The target was the PAN domain of the S-locus-specific glycoprotein from Brassica oleracea var. alboglabra.

Target sequence: CGEGDGFLRMSQMKLPETSEAVVDKRIGLKECREKCVRDCNCTGYANMDIMNGGSGCVMWTGELDDMRKYNAGGQDLYVKVA

Starting minibinder sequence: SDYEYVAKADVLVDDDDDDDDDDDDDDYRFKIPNADLYRNKSTGNYLVRSGNRTYYLTPNKEFRLRIRRQ

Predicted starting complex, target first:
């Protein structure tokens, strides 16, 4: 865990591979961010479901693999940065 | 300054909807392994640095990346 960790909002993204992601559909993005801050292995987070204004929490640990930047559409991904 | 560091990443720029149908499909137009990824705070454009080279990625450019953390 680094002190002063922050997040970079990456827009228009295809989310990374989620087969090993941690999902919590009871919390929103704000609590998802806090969960990622507390977990030293967390590398990023995003909404689980962007419909209806966004809901649920997806967190990754380790590498963020198979991300893609689109020129339109996509969703927000928050990447932990030092 | 205007660029903020994002992470160490592998970056693949692939826009081949063209005609490489002869052999294999490993024809990446651009591959930058183990690079430093930056994002411009003002424009949102990405910049990739590898060795002594700098590659500017425009917003209309689609690309694939893998962000590595230790």
């Amino acid at each position: 865990c680094g002190e002063g960790d922050g997040f970079l909002r990456m827009s228009q993204m295809k989310l990374p591979e989620t087969s090993e992601a941690v999902v919590d559909k009871r919390i929103g993005l704000k609590e998802c961010r806090e969960k990622c801050v507390r977990d030293c292995n967390c590398t990023g987070y995003a909404n689980m479901d962007i419909m209806n204004g966004g809901s649920g929490c997806v967190m990754w640990t380790g590498e963020l693999d198979d991300m893609r930047k689109y020129n339109a559409g996509g969703q927000d991904l928050y990447v932990k940065v030092a | 300054s205007d660029y903020e560091y994002v992470a160490k990443a592998d970056v693949l720029v692939d826009d081949d909807d063209d005609d490489d149908d002869d052999d294999d499909d490993d024809d990446y137009r651009f591959k930058i392994p183990n690079a430093d990824l930056y994002r411009n705070k003002s424009t949102g454009n990405y910049l990739v640095r590898s060795g002594n080279r700098t590659y500017y990625l425009t917003p209309n450019k689609e690309f694939r990346l893998r962000i590595r953390r230790q």

All structures and binding outcomes described here were predictions, with no experimental measurements behind them.

The first variant was Y46F/K61D/L65V/R68K. Binder Tyr46 had rested against target Met10 and Lys69, while binder Lys61, Leu65 and Arg68 had met target Lys69 (marginally), Met67 and Glu63, respectively. The prediction classed it as slightly affinity-reducing, and the starting design was retained. Phe46 contacted target Met10 and Met13, but Asp61 and Lys68 found no lasting partner. Val65 formed backbone hydrogen bonds with target Asp66 and Met67 yet lost the packing against Met67, so valine may have been too short.

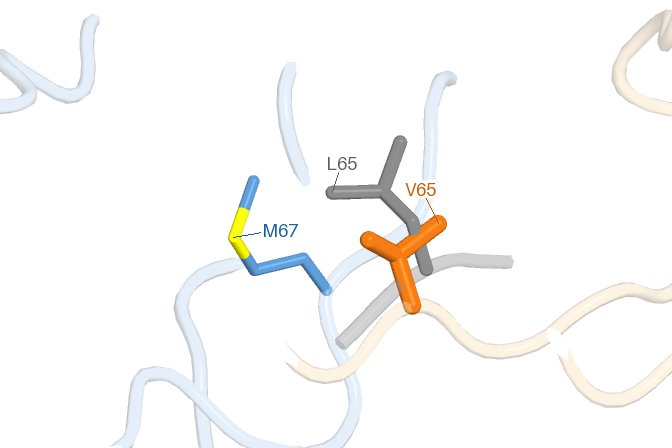
L65V beside target Met67, with the old side chain in gray, the new one in orange and target residues in blue. In every panel, a dashed line is a polar contact in that particular model; the text counts only contacts that most of the models share.

R39D/E62T/F63Y/R66W replaced binder residues that had touched, in order, target Leu8, Tyr70 and Asn71, Lys69, and Glu63 and Asp65. It was expected to weaken binding greatly and was discarded. No reliable binding mode emerged. Exchanging arginine for a bulky aromatic beside acidic target residues may have contributed, although the substitutions could not be separated.

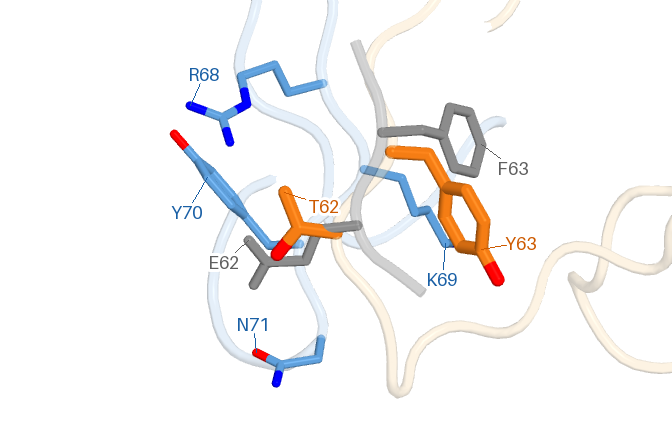
F63Y and E62T with target Arg68, Lys69, Tyr70 and Asn71.

Y46D/E62Y/R66K/I67V revisited binder Tyr46, Glu62 and Arg66 and shortened Ile67, which had nestled against target Leu64, Met67 and Val79. What it did, in the prediction, was reduce binding sharply, and it was dropped. Its contacts were uncertain, but a carboxylate near target Met10 and less hydrophobic bulk at binder position 67 were both possible liabilities.

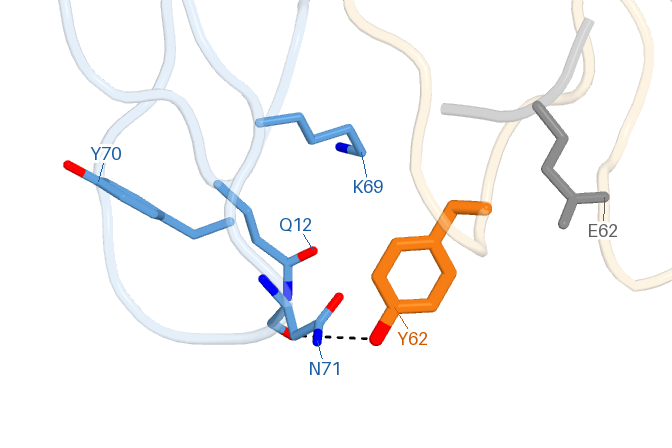
E62Y with target Gln12, Lys69, Tyr70 and Asn71, the old binder overlaid on the new pose.

In Y5I/R39M/F63R/R69Y, the replaced Tyr5 had grazed target Val81, Arg39 had touched target Leu8, Phe63 had paired with target Lys69, and Arg69 had reached target Thr43 and the Lys80 backbone. With these substitutions in place, the modelled binder plausibly bound far worse, and none was kept. It could not be placed with confidence; repulsion between the new Arg63 and target Lys69 was one conceivable cause.

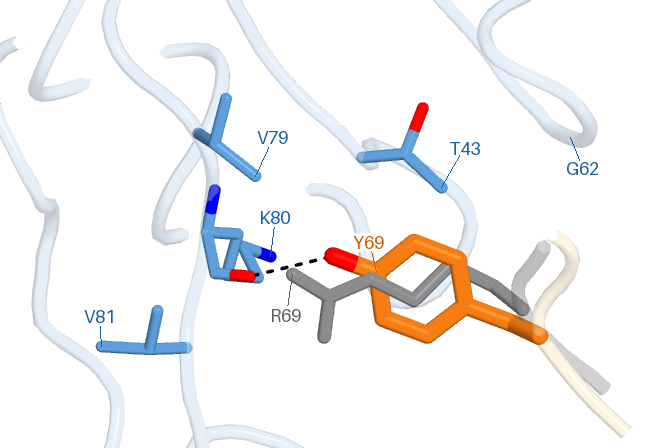
R69Y with target Thr43, Gly62, Val79, Lys80 and Val81.

R69A alone removed the binder side chain that had contacted target Thr43 and hydrogen-bonded to the Lys80 backbone. The model indicated improved binding, and this became the best design so far. Ala69 settled against target Gly62, and binder Asp14 gained a salt bridge with target Arg68. A small residue probably fitted the end of the binder strand more easily than a long, flexible one.

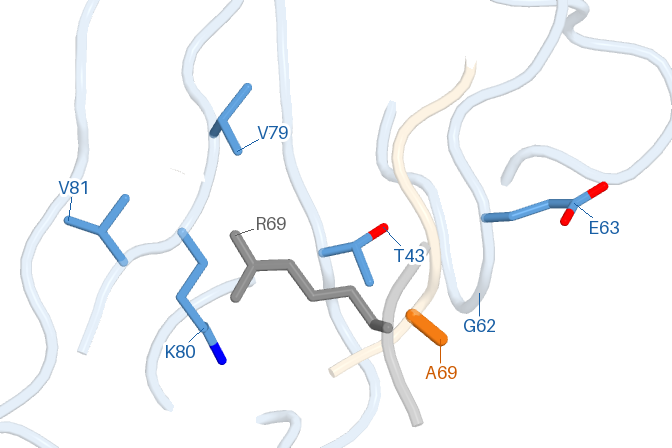
R69A with target Thr43, Gly62, Glu63 and Lys80.

E4V/R66H altered binder Glu4, which had lain against target Leu8, and Arg66, by now salt-bridged to target Glu63 and Asp65. The pair was computed to be slightly favorable and was carried forward. His66 hydrogen-bonded to both acids, whereas Val4 only brushed target Val81. Removing a charge beside a hydrophobic surface may have helped, but neither substitution was isolated here.

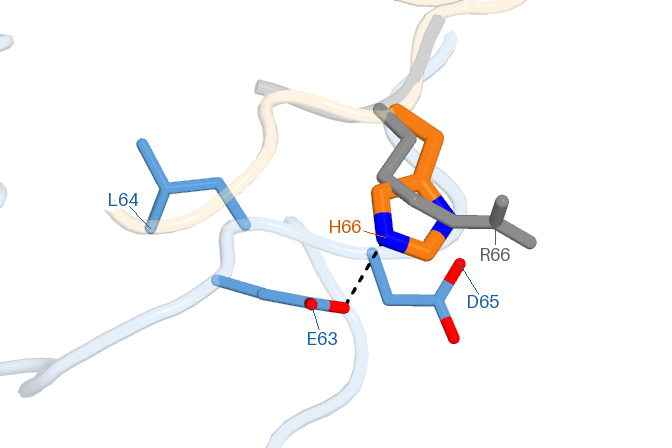
R66H with target Glu63, Leu64 and Asp65.

E62Y/R64W/L65W/R68N replaced binder residues that had met, respectively, target Tyr70 and Asn71, Arg68, Met67 and, faintly, Glu63. Its predicted class was strongly affinity-reducing, and it was set aside. No dependable complex was obtained. Adjacent tryptophans may have been too large for the binder strand that paired with the target backbone.

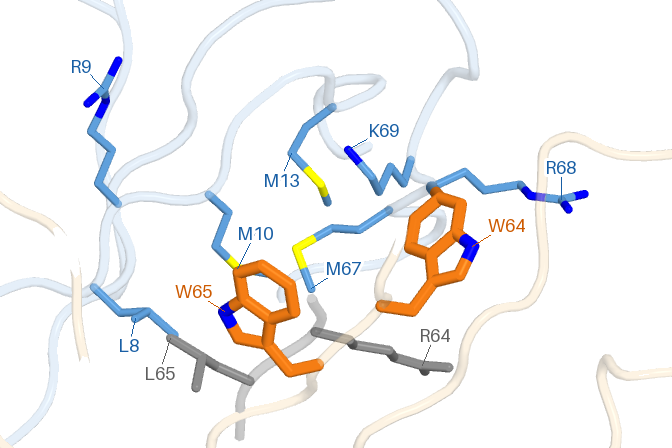
R64W and L65W with target residues including Met10, Met67 and Arg68, the old binder overlaid on the new pose.

D18G/H66R changed binder Asp18, a loop residue without a stable target contact, and His66, the partner of target Glu63 and Asp65. It was expected to leave binding about as it was and was not adopted. Gly18 remained uninvolved, while Arg66 touched both acids and salt-bridged to Glu63, apparently trading one polar interaction for a comparable one.

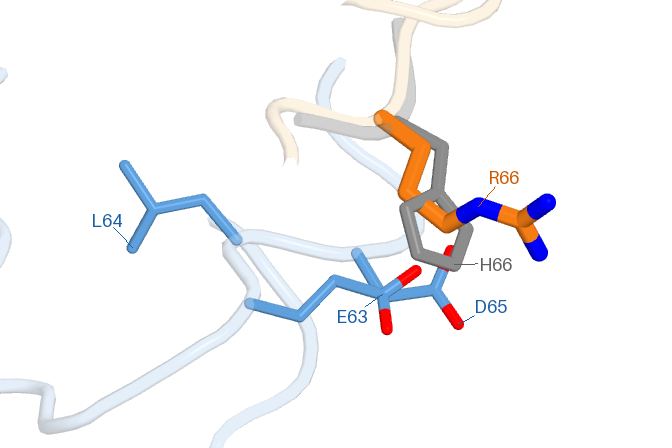
H66R with target Glu63, Leu64 and Asp65.

H66R was next made alone, again replacing the histidine hydrogen-bonded to those acids. Its modelled effect, essentially, was to leave binding unchanged, so His66 stayed. Arg66 contacted both, this time bridging to target Asp65. The near equivalence of histidine and arginine suggested that E4V had supplied the earlier slight gain and that D18G had mattered little.

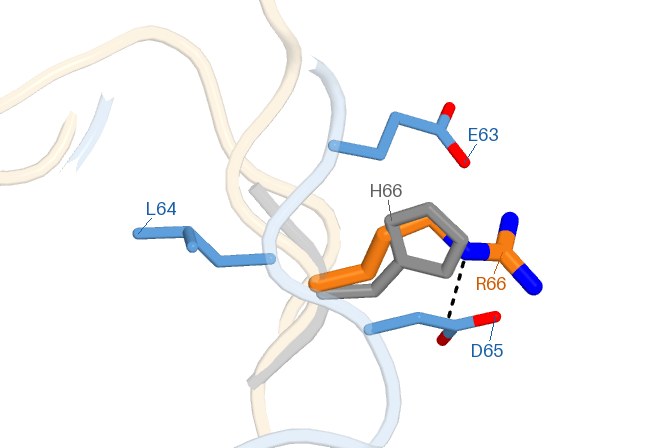
The lone H66R substitution with target Glu63, Leu64 and Asp65.

V6L/K61W/E62F/I67Y enlarged binder Val6, which had touched target Leu8, and placed aromatics at binder positions that had skimmed target Lys69, contacted Tyr70 and Asn71, and lain against Leu64 and Met67. So substituted, the binder was predicted to bind much worse, and the variant was rejected. Its placement was unreliable, perhaps because the added bulk obstructed strand pairing.

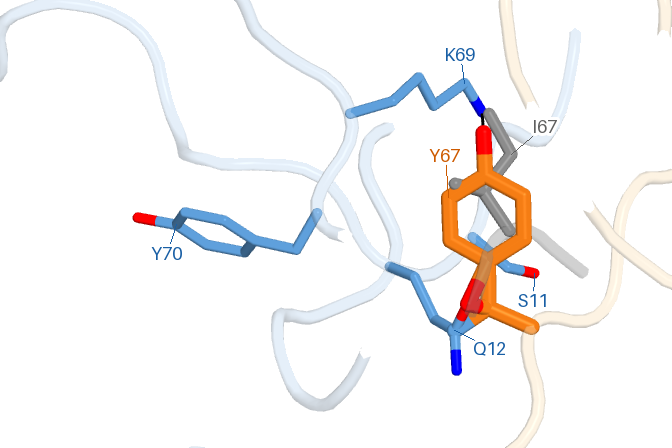
I67Y with target Ser11, Gln12, Lys69 and Tyr70, the old binder overlaid on the new pose.

D15Q/H66E changed binder Asp15, which had no persistent target partner, and His66, which had engaged target Glu63 and Asp65. The model returned severely impaired binding, and the pair was dropped. No trustworthy contacts could be read, but a glutamate facing two carboxylates made charge repulsion the likeliest explanation.

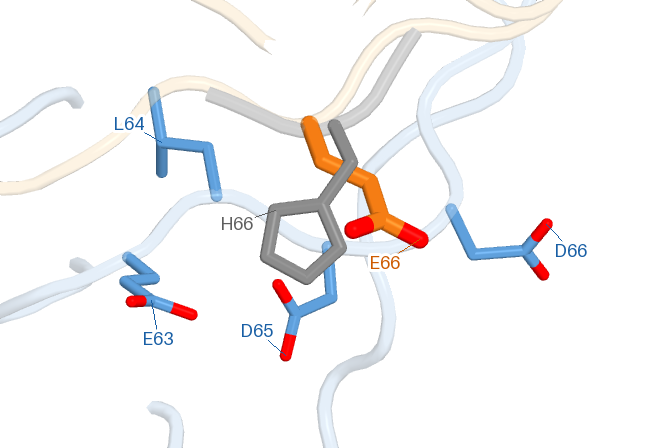
H66E with target Glu63, Leu64, Asp65 and Asp66.

L57I/H66R combined a change at binder Leu57, which made no regular target contact, with another replacement of His66 beside the acidic pair. It had no appreciable computed effect and was not retained. Ile57 stayed out of contact and Arg66 touched only target Asp65, consistent with some tolerance in how this side chain lay.

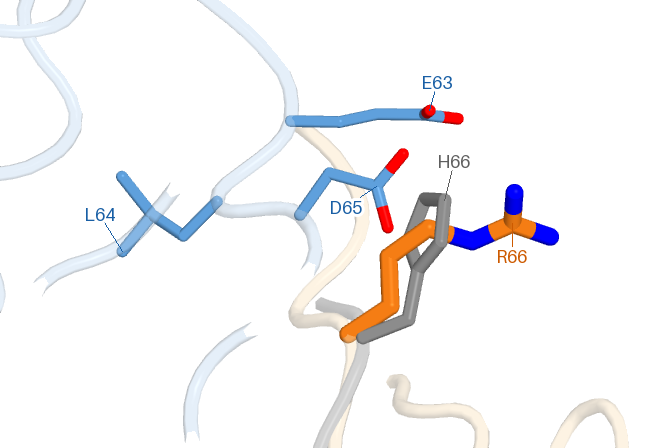
H66R, from L57I/H66R, with target Glu63, Leu64 and Asp65.

V6I/R39M/P59A/H66R followed. Binder Val6 and Arg39 had both touched target Leu8, the arginine also hydrogen-bonding to the target Arg9 backbone. Binder Pro59 had made a backbone hydrogen bond to target Lys69, and His66 had held the acidic pair. The variant was classed by prediction as strongly affinity-enhancing and became the best design so far. Binder Ile6, Met39 and now Lys41 gathered around target Leu8, Ala59 kept the backbone bond, and Arg66 salt-bridged to both acids. Since H66R alone had been neutral, better hydrophobic enclosure of Leu8 was a reasonable inference, although no single substitution could be credited.

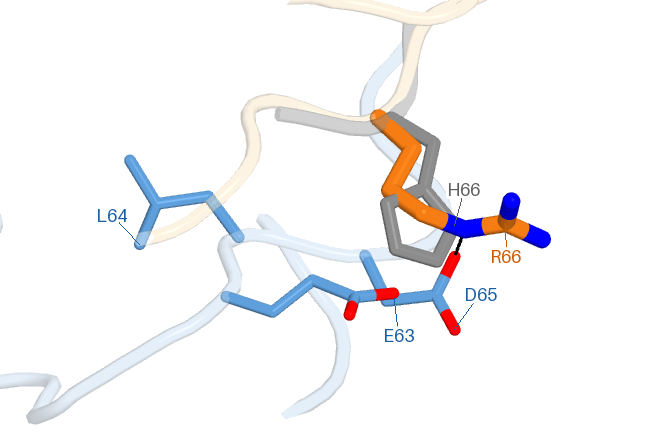
H66R, from V6I/R39M/P59A/H66R, with target Glu63, Leu64 and Asp65.

A59K replaced the binder alanine whose backbone had bonded to target Lys69. Binding was expected to remain much the same, and alanine was kept. Lys59 made the same bond, as proline had, suggesting that this position acted mainly through its backbone.

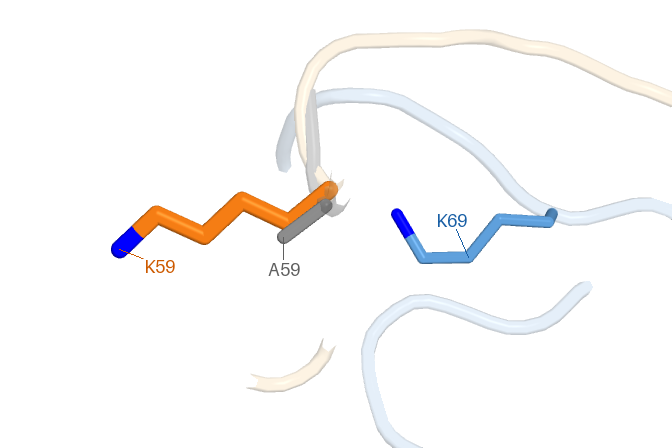
A59K with target Lys69.

D18G/Y46F changed the binder's non-contacting Asp18 and removed the hydroxyl from Tyr46, which had lain against target Met10 and Lys69. What the pair did in the model was reduce binding greatly, and it was discarded. Phe46 kept both contacts and added target Met13, while Gly18 made none. Binder Ile6, Met39 and Lys41 all lost target Leu8, although Val4 gained it. Because D18G had earlier appeared harmless, the hydroxyl may have helped position the binder's sheet. Y46F had accompanied only a slight loss in the first variant, however, so any such role probably depended on context.

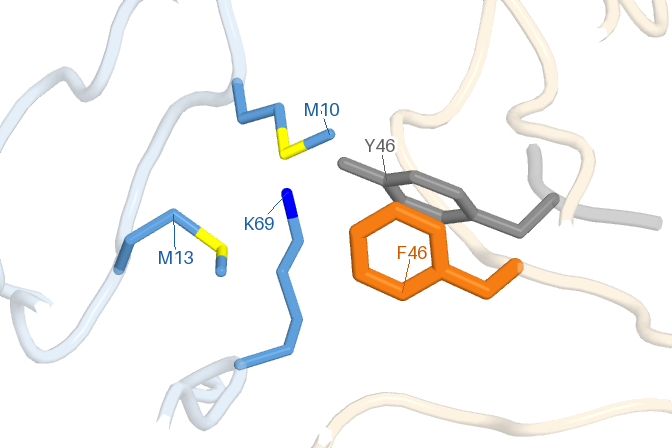
Y46F with target Met10, Met13 and Lys69.

N60Q/L65M altered binder Asn60, in glancing contact with target Asn71, and Leu65, paired with target Met67. With both in place, the modelled binder plausibly bound about equally well, and neither was adopted. Gln60 remained peripheral, while Met65 preserved the Met67 interactions and reached target Met10. Binder Ile67 lost target Val79, which may have offset that addition.

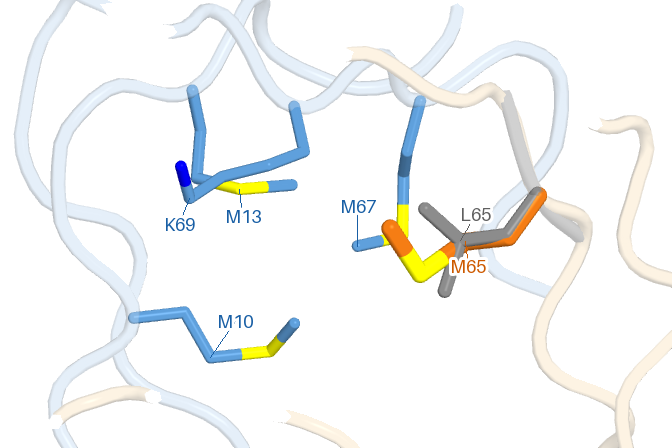
L65M with target Met10, Met13, Met67 and Lys69.

The best design overall carried E4V/V6I/R39M/P59A/R69A, with position 66 restored to arginine. Its interface was modelled with confidence, and it was predicted to bind far better than the starting design.

Final sequence: SDYVYIAKADVLVDDDDDDDDDDDDDDYRFKIPNADLYMNKSTGNYLVRSGNRTYYLTANKEFRLRIRAQ

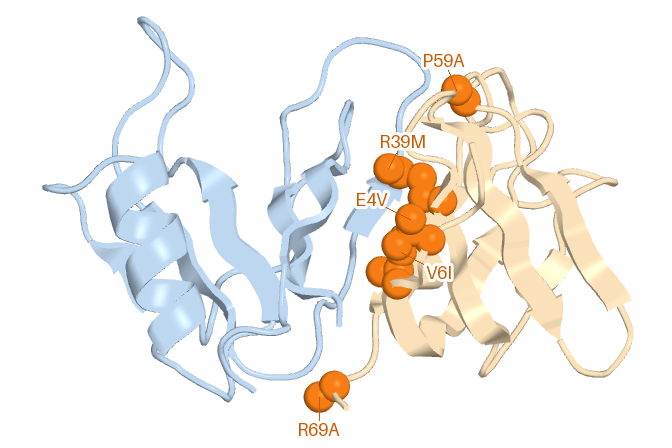
The final complex, with the target in pale blue, the binder in pale orange and side chains differing from the start as orange spheres.

Taken together, the predictions favored a binder strand in which Phe63, Leu65 and Ile67 paired through their backbones with target Lys69, Met67 and Leu64 while supplying hydrophobic packing, with methionine also tolerated at position 65. Target Glu63 and Asp65 were best met by arginine or histidine at binder position 66. The favored design also had hydrophobic residues at positions 6 and 39 around target Leu8, tyrosine at 46 against target Met10 and Lys69, and a small residue at 69, whereas position 59 was permissive. The predictions argued against an acid at binder positions 39, 46 or 66, against losing the Tyr46 hydroxyl, and against adding large aromatics along the pairing strand, although each of these cautions came from variants with several substitutions.